# Mutations in a minibinder against a Bacillales histidine phosphatase family protein

The target is a histidine phosphatase family protein from Bacillales, or possibly one domain of it. Its site spans helices and loops bearing aromatic, aliphatic and charged side chains. The binder is a helical miniprotein of 66 residues.

Target sequence: MDKIFLLRHGMRLDLEDETYWRHYARRPDDTPLSANGIKQALETAEFIKDEGIKHIFASPFFRTLQTANIIAEKLDLKVNIEYGFMEQLAEIWFSAFPEIITQEEAFEIFSNINKDYKSFVMPKFPENISKVDVFERVGKTLEHVFEHYDEPVLIVGHGASVWETTRNLWEKGRATEYPPEEYNQKMCALHKFTFQDGKWELVKSTTDHLSYIDTWS

Starting binder: MRESFKAALEYILRLSESGDDEDADAARTLLRYLRYSYSPSFDEVFKKVSKPFSPDQIRKLRRFLV

A model of the two together, with the target as the first chain:
């Protein structure tokens, strides 16, 4: 494998509608995308349609599955639900292991889920606030991906999980330096890595494909 | 403060009014996601959020909930 794309999910509905989401949500920690987030996912799909992506992995949260499914429809691909790419499961974010859409529900709700894929990693709650647990589990998940997939992949995750996946790719074959300063942390920011001379190079970290850019990140 | 549920319904209405079959399918799908995400309280939230919409707009949205 010589090319990997990392994508943070699109804009969250709950951040744009604090009143109704907070009071009425079926699962408060499992927000869908806002209208802006849907546009971001559509724009991302158009931007990457010719990159030769053959496999899509997504965190099991509704917002990451929704983002991935929009792209999968455009690319005529399926989404592999992989718990190894979940957001950081720290007590500052969640009171318990978050209640999210089940795989059975996802198969019914989303059109492009790969029913034959079995998640490799199941994270535990709670995880360390320092993100060391996220770094370790996304690293194991990446090793599994590299072992079983030789074609370009897209990984759809969250703020912490995309960052720690970026670090895992960058640090392979290097001293413990962080990725370049131009790392874009915005929702639906796209990160392109290419494997060059025994190392993963971050060749793109961008929101240039997006018409809406969040002010939360 | 933004009202993203309302903004989502407005987006769904725009898709439903485009005359494009793919946009109509997208509108139905997005409304189904909102119904799922706010279940079992969807009807209560929908009623509150849709108050400023016209009767025609409300009928159009409800047609997608079948």
């Amino acid at each position: 494998m010589d090319k990997i794309f990392l994508l943070r999910h699109g804009m969250r509905l709950d951040l744009e509608d604090e009143t109704y989401w907070r009071h009425y949500a079926r699962r408060p920690d499992d927000t869908p995308l806002s209208a802006n987030g849907i546009k971001q996912a559509l724009e991302t799909a158009e931007f990457i349609k010719d990159e030769g992506i053959k496999h899509i992995f997504a965190s099991p949260f509704f917002r990451t599955l929704q983002t991935a499914n929009i792209i999968a429809e455009k690319l005529d691909l399926k989404v592999n639900i992989e718990y190894g790419f979940m957001e950081q499961l720290a007590e500052i974010w969640f009171s318990a292991f978050p209640e999210i859409i089940t795989q059975e529900e996802a198969f019914e709700i989303f059109s492009n889920i790969n029913k034959d894929y079995k998640s490799f990693v199941m994270p535990k709650f709670p995880e360390n606030i320092s993100k060391v647990d996220v770094f370790e589990r996304v690293g194991k998940t990446l090793e599994h991906v590299f072992e079983h997939y030789d074609e370009p992949v897209l990984i759809v995750g969250h703020g912490a999980s995309v960052w720690e996946t970026t670090r895992n790719l960058w640090e392979k074959g290097r001293a413990t330096e962080y990725p370049p300063e131009e790392y874009n942390q915005k929702m639906c920011a796209l990160h392109k890595f290419t494997f060059q001379d025994g190392k993963w190079e971050l060749v793109k970290s961008t929101t240039d494909h997006l018409s809406y850019i969040d002010t939360w990140s | 403060m933004r009202e993203s549920f309302k903004a989502a319904l407005e987006y769904i209405l725009r898709l439903s009014e485009s005359g494009d079959d793919e946009d109509a399918d997208a509108a139905r799908t997005l409304l189904r996601y909102l119904r799922y995400s706010y279940s079992p309280s969807f009807d209560e939230v929908f009623k509150k959020v849709s108050k400023p919409f016209s009767p025609d707009q409300i009928r159009k949205l409800r047609r997608f909930l079948v």

All structures and binding effects described here are computed, not measured. Each variant is built from and compared with the parent sequence, the best design up to that point. Mutations always refer to the binder.

## 1. p.Ser39Gly + p.Lys48Ile + p.Val49Ala

In binder helix 3, Lys48 and Val49 rest against target Tyr20, and Lys48 also hydrogen-bonds to target Tyr24. Binder Ser39, in a loop, grazes target Arg26.

The result is a predicted loss, so the parent sequence stays. Ile48 only brushes target Tyr24 and Ala49 makes no steady contact, suggesting that the shorter side chains cover the two tyrosines poorly. Elsewhere two hydrogen bonds form, but the one from binder Phe5 to target Asp17 disappears.

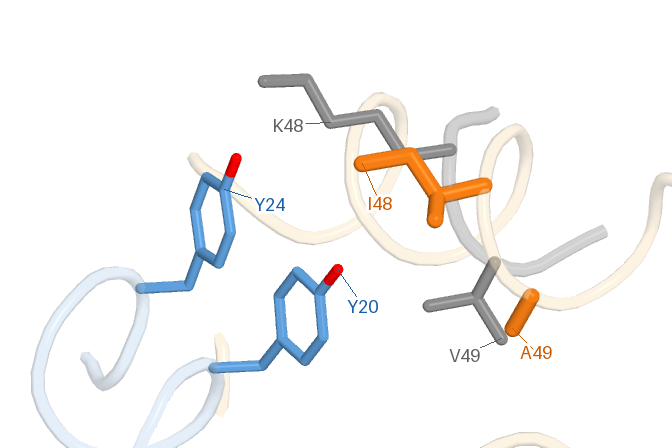
Mutations p.Lys48Ile + p.Val49Ala beside target Tyr20 and Tyr24, with old side chains in gray, new ones in orange and target residues in blue. The close-ups each come from a single predicted structure, whose polar contacts are dashed; the text follows the consensus of the predictions, so the two can differ.

## 2. p.Ser4Tyr + p.Tyr33Trp

Ser4, in binder helix 1, lies against target Glu16 and Asp17. Tyr33, in binder helix 2, contacts target Phe62, Gln66, Ile109 and Phe110.

This variant is expected to be a weaker binder and is dropped. Trp33 reaches target Ile38 and Ile70 and hydrogen-bonds to the Ile109 backbone, but Tyr4 gives up the serine's contacts, and binder Phe5 again loses its hydrogen bond. Bulk at position 4 may cost more than the tryptophan adds.

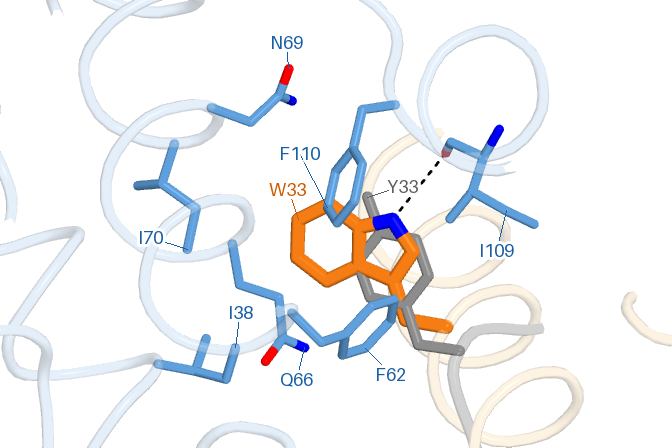
Mutation p.Tyr33Trp among target Ile38, Phe62, Gln66, Ile70, Ile109 and Phe110.

## 3. p.Ser4Asp + p.Ala7Tyr + p.Ser39Pro

Binder Ser4 adjoins target Glu16 and Asp17, while binder Ala7 and Ser39 lightly touch target Ala35 and Arg26, respectively.

A large predicted loss rules the set out. No reliable bound arrangement emerges. Aspartate may be repelled by the acidic pair, and proline may strain the loop, but their effects cannot be separated.

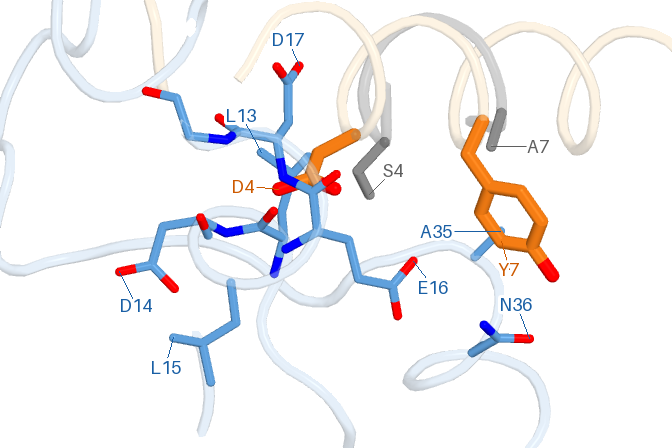
Mutations p.Ser4Asp + p.Ala7Tyr, laid onto the earlier design's pose, near target Glu16, Asp17 and Ala35.

## 4. p.Ala7Glu + p.Leu30Phe

Ala7, in binder helix 1, skims target Ala35, and Leu30, in binder helix 2, leans on target Ile38.

The pair brings a large predicted gain and defines the new parent sequence. Phe30 contacts both target Ala35 and Ile38. Binder Ser4 gains a hydrogen bond to target Glu16, and binder Tyr38 reaches target Leu13. Since Glu7 sits near the like charge of target Glu16, broader nonpolar packing by the ring is the likelier cause, though neither mutation is tested alone.

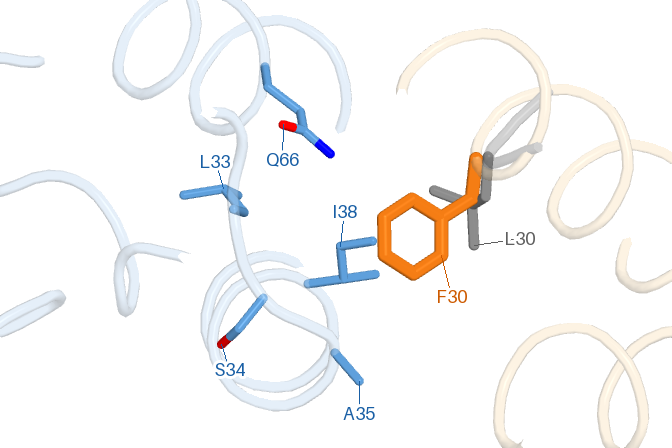
Mutation p.Leu30Phe next to target Ala35 and Ile38.

## 5. p.Glu3Arg + p.Phe5Arg + p.Glu44Arg

Binder Glu3 just reaches target Glu16, and the backbone of binder Phe5 hydrogen-bonds to target Asp17. Glu44, in binder helix 3, touches and hydrogen-bonds to target Tyr24.

The three arginines are predicted to weaken binding greatly and are discarded. The binder's placement becomes uncertain. Added positive charge is evidently not sufficient near this acidic patch, and replacing Phe5 may unsettle the start of helix 1.

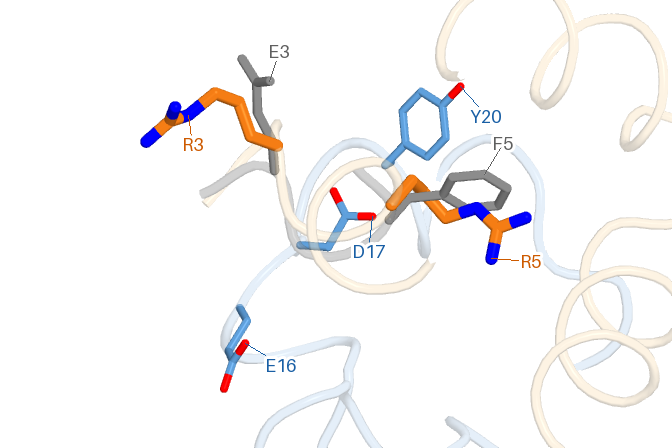
Mutations p.Glu3Arg + p.Phe5Arg near target Glu16, Asp17 and Tyr20.

## 6. p.Glu7Asp + p.Tyr11Leu + p.Tyr38Ala

Binder Glu7 lies near target Glu16, and binder Tyr11 covers target Ala35, Ile38 and Lys39. Tyr38, in binder helix 2, nestles among target Leu13, Tyr20, Trp21 and Tyr24.

The variant is expected to be a much weaker binder, leaving the parent sequence in place. Its contacts cannot be assigned, but removing two well-packed rings probably strips away much of the buried surface.

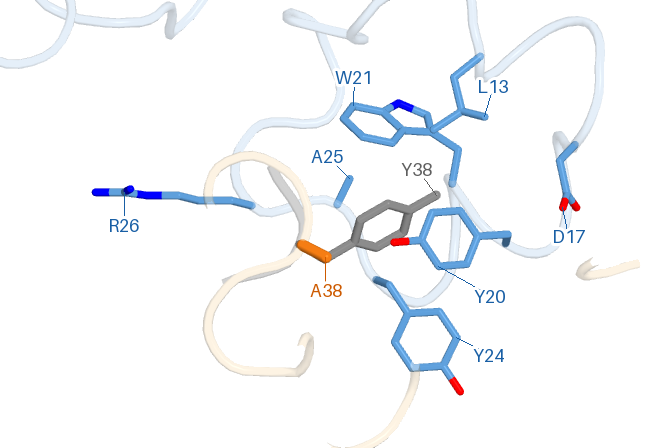
Mutation p.Tyr38Ala facing target Leu13, Tyr20, Trp21 and Tyr24.

## 7. p.Phe30Met + p.Tyr36Asn

Both positions are in binder helix 2. Phe30 meets target Ala35 and Ile38. Tyr36 fits against target Arg26, Phe62, Ile101, Glu105 and Ile109, with hydrogen bonds to Arg27 and Glu105.

The predicted loss is large, and neither mutation is kept. No dependable complex is modelled. A small, polar asparagine plausibly leaves the partly hydrophobic pocket underfilled, although methionine may contribute too.

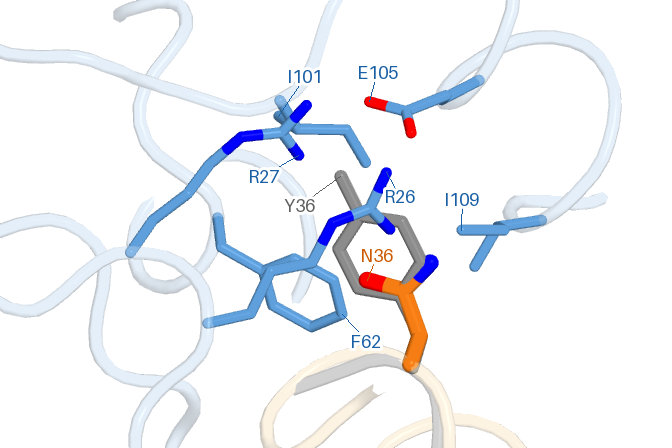
Mutation p.Tyr36Asn amid target Arg26, Arg27, Phe62, Ile101, Glu105 and Ile109.

## 8. p.Arg14Gly + p.Glu44Arg

Arg14, in binder helix 1, sits close to the similarly charged target Lys39. Binder Glu44 hydrogen-bonds to target Tyr24.

Predicted binding is essentially unchanged, and the parent sequence stands. Gly14 has no stable contact, while Arg44 still lies along target Tyr24 without the hydrogen bond. Relief of repulsion may offset the lost bond, or both may matter little. Arg44 alone thus seems unlikely to explain variant 5.

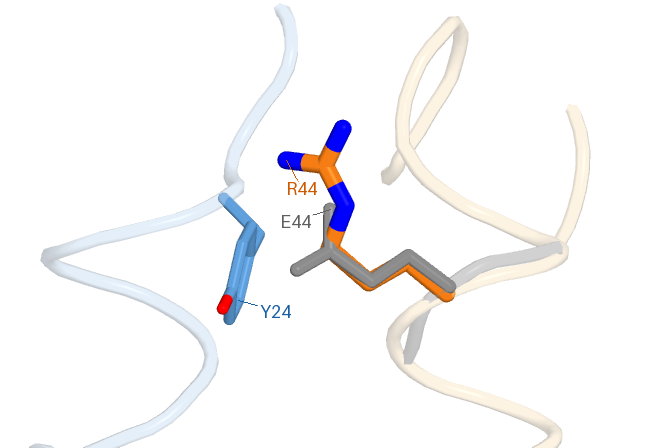
Mutation p.Glu44Arg beside target Tyr24.

## 9. p.Phe5His + p.Ser37Asp

Binder Phe5 bonds through its backbone to target Asp17. Ser37, in binder helix 2, tucks against target Trp21 and Pro32 and shares a backbone hydrogen bond with target Arg26.

These mutations are predicted to weaken binding sharply and are set aside. The model finds no trustworthy placement. A charged aspartate is probably hard to bury in so close a fit, though the histidine may share responsibility.

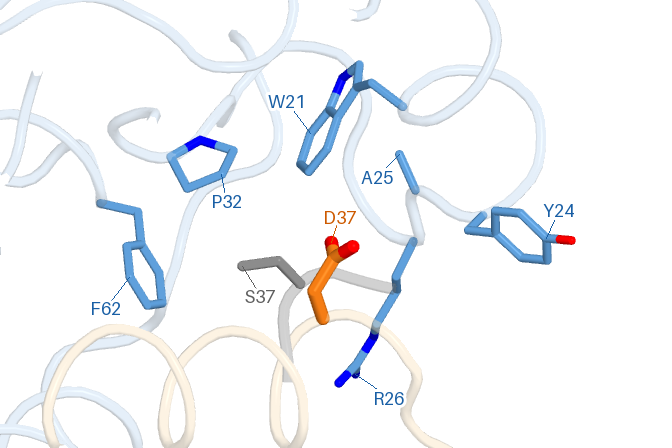
Mutation p.Ser37Asp near target Trp21, Arg26 and Pro32.

## 10. p.Ser4Asn + p.Glu7Ile + p.Tyr36Met

Binder Ser4 hydrogen-bonds to target Glu16, with binder Glu7 nearby. Binder Tyr36 fills the pocket around target Phe62 and Ile109.

A large predicted loss follows, and the parent sequence is retained. The new contacts are unresolved. Flexible methionine may be a poor substitute for a flat ring, and asparagine may not fit where serine does.

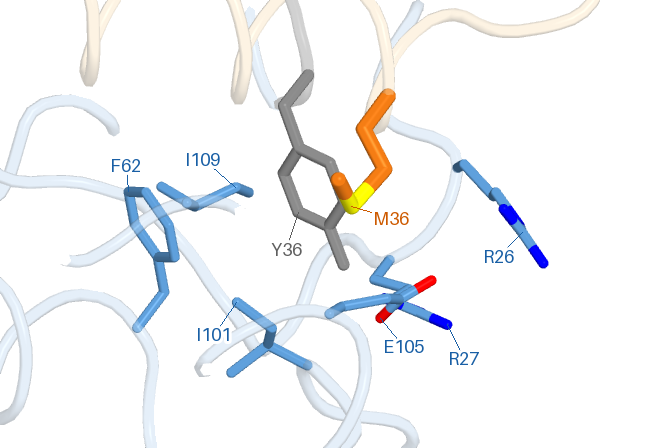
Mutation p.Tyr36Met among target Arg26, Phe62, Ile101, Glu105 and Ile109.

## 11. p.Ala8Arg + p.Ser41His + p.Lys48Trp

Ala8, in binder helix 1, grazes target Ala35. In binder helix 3, Ser41 touches target Tyr24 and Lys48 touches target Tyr20.

Expected to be a far weaker binder, this variant is not carried forward. It has no well-defined binding mode. All three replacements are bulkier, so crowding is a reasonable guess, but its location is unknown.

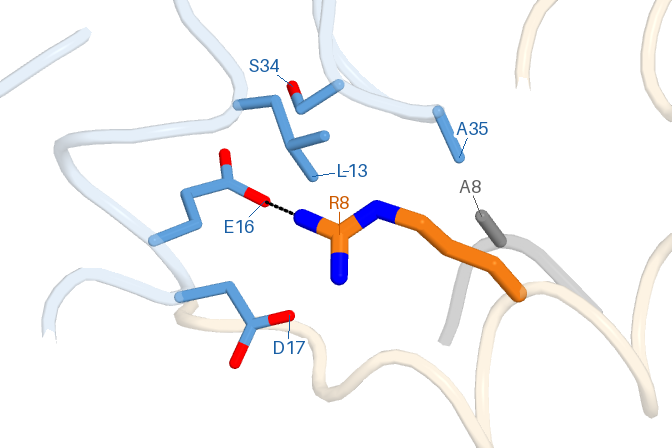
Mutation p.Ala8Arg near target Leu13, Glu16, Asp17, Ser34 and Ala35.

## 12. p.Arg14Glu + p.Ser16Ile + p.Tyr36Phe

Binder Arg14 is near target Lys39, and binder Ser16 makes no lasting target contact. Binder Tyr36 occupies its pocket, hydrogen-bonding to target Arg27 and Glu105.

The outcome is a predicted gain, and all three mutations enter the parent sequence. Phe36 keeps the packing without those hydrogen bonds, which, alongside variants 7 and 10, suggests that the ring matters more than the hydroxyl. Neither Glu14 nor Ile16 steadily touches the target. Ending the repulsion with target Lys39 may help, but variant 8 also ends it with no net predicted gain, so the contacts leave the cause open.

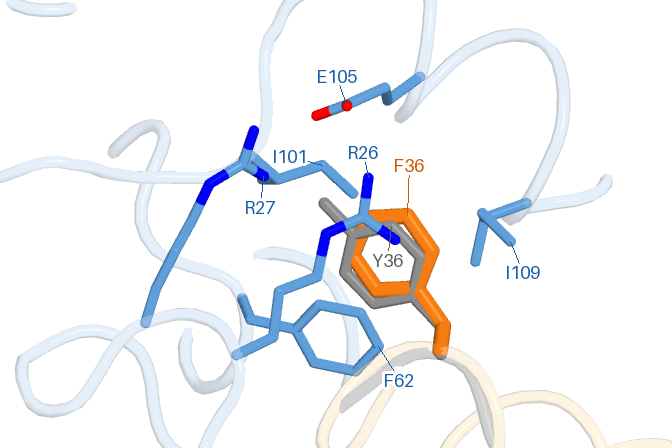
Mutation p.Tyr36Phe surrounded by target Arg26, Arg27, Phe62, Ile101, Glu105 and Ile109.

## 13. p.Glu7Phe + p.Val45Ala

Binder Glu7 now just brushes target Ala35, while Val45, in binder helix 3, rests on target Tyr20 and Tyr24.

The pair is predicted to weaken binding and is dropped. Phe7 adds no real packing. Ala45 still meets both tyrosines and gains a backbone hydrogen bond to target Tyr20. However, binder Tyr38 loses target Tyr20, binder Arg2 loses target Glu16, and binder Phe5 trades its bond to target Asp17 for contact with Tyr20. A shift in how the binder sits may be responsible.

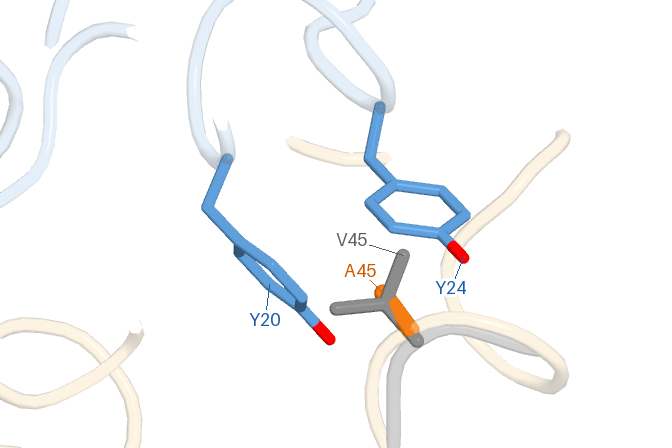
Mutation p.Val45Ala against target Tyr20 and Tyr24.

## 14. p.Phe30Leu + p.Tyr38Glu

Binder Phe30, which reverts here to the starting leucine, contacts target Ile38. Binder Tyr38 sits among target Leu13, Tyr20, Trp21 and Tyr24.

With a large predicted loss, the variant is rejected. No credible bound structure is obtained. Glutamate would put a charge into an aromatic cluster, and, as in variant 6, losing the ring is probably costly. The reversion may also undo a benefit from variant 4.

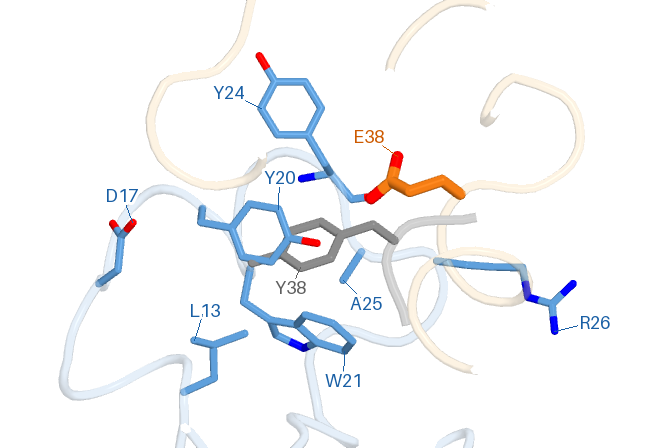
Mutation p.Tyr38Glu facing target Leu13, Tyr20, Trp21 and Tyr24.

## 15. p.Glu3Asn + p.Ala8Asn

Glu3, in the binder's N-terminal loop, makes only glancing contact with target Glu16, as binder Ala8 does with target Ala35.

This variant is expected to be a stronger binder, and both mutations are kept. Asn3 lies against target Tyr20. Asn8 contacts target Ser34 and Ala35 and hydrogen-bonds to the backbone of target Leu33 and Ala35. Binder Met1 and Arg2 now engage target Glu18, and the backbone of binder Ser4 bonds to target Asp17. The new hydrogen bonds and reduced negative charge near the acidic patch may both contribute.

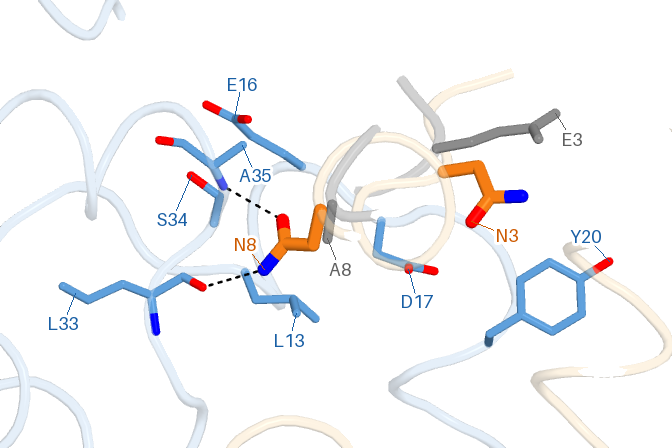
Mutations p.Glu3Asn + p.Ala8Asn near target Glu16, Tyr20, Leu33, Ser34 and Ala35.

## The best design and what the target favors

Variant 15 is the best overall, with a large predicted gain over the start and a confidently modelled interface. It carries p.Glu3Asn + p.Ala7Glu + p.Ala8Asn + p.Arg14Glu + p.Ser16Ile + p.Leu30Phe + p.Tyr36Phe.

Final binder: MRNSFKENLEYILELIESGDDEDADAARTFLRYLRFSYSPSFDEVFKKVSKPFSPDQIRKLRRFLV

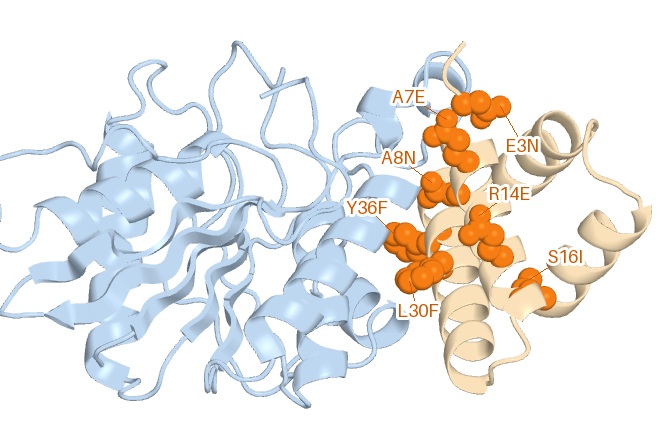
The whole final complex, with the target in pale blue, the binder in pale orange and side chains that differ from the start as orange spheres.

Because every variant combines mutations, preferences at single positions are inferences. The predictions favor an aromatic face on binder helix 2: Phe30 against target Ile38 and Ile70, Tyr33 and Phe36 around target Phe62 and Ile109, and Tyr38 among target Tyr20, Trp21 and Tyr24. Position 36 appears to need a ring but no hydroxyl, and position 37 a small, uncharged side chain.

On one flank, the predictions favor binder Val45, Lys48 and Val49, which are large enough to cover target Tyr20. On the other, they favor compact, neutral polar residues: binder Asn3 and Ser4 near the target's acidic Glu16 to Glu18 stretch, and binder Asn8 bonding to the target backbone, with binder Tyr11 packing alongside. They disfavor removing the interface rings, trimming helix 3 side chains, adding bulk at binder position 4, and placing acidic residues at binder positions 4, 37 or 38.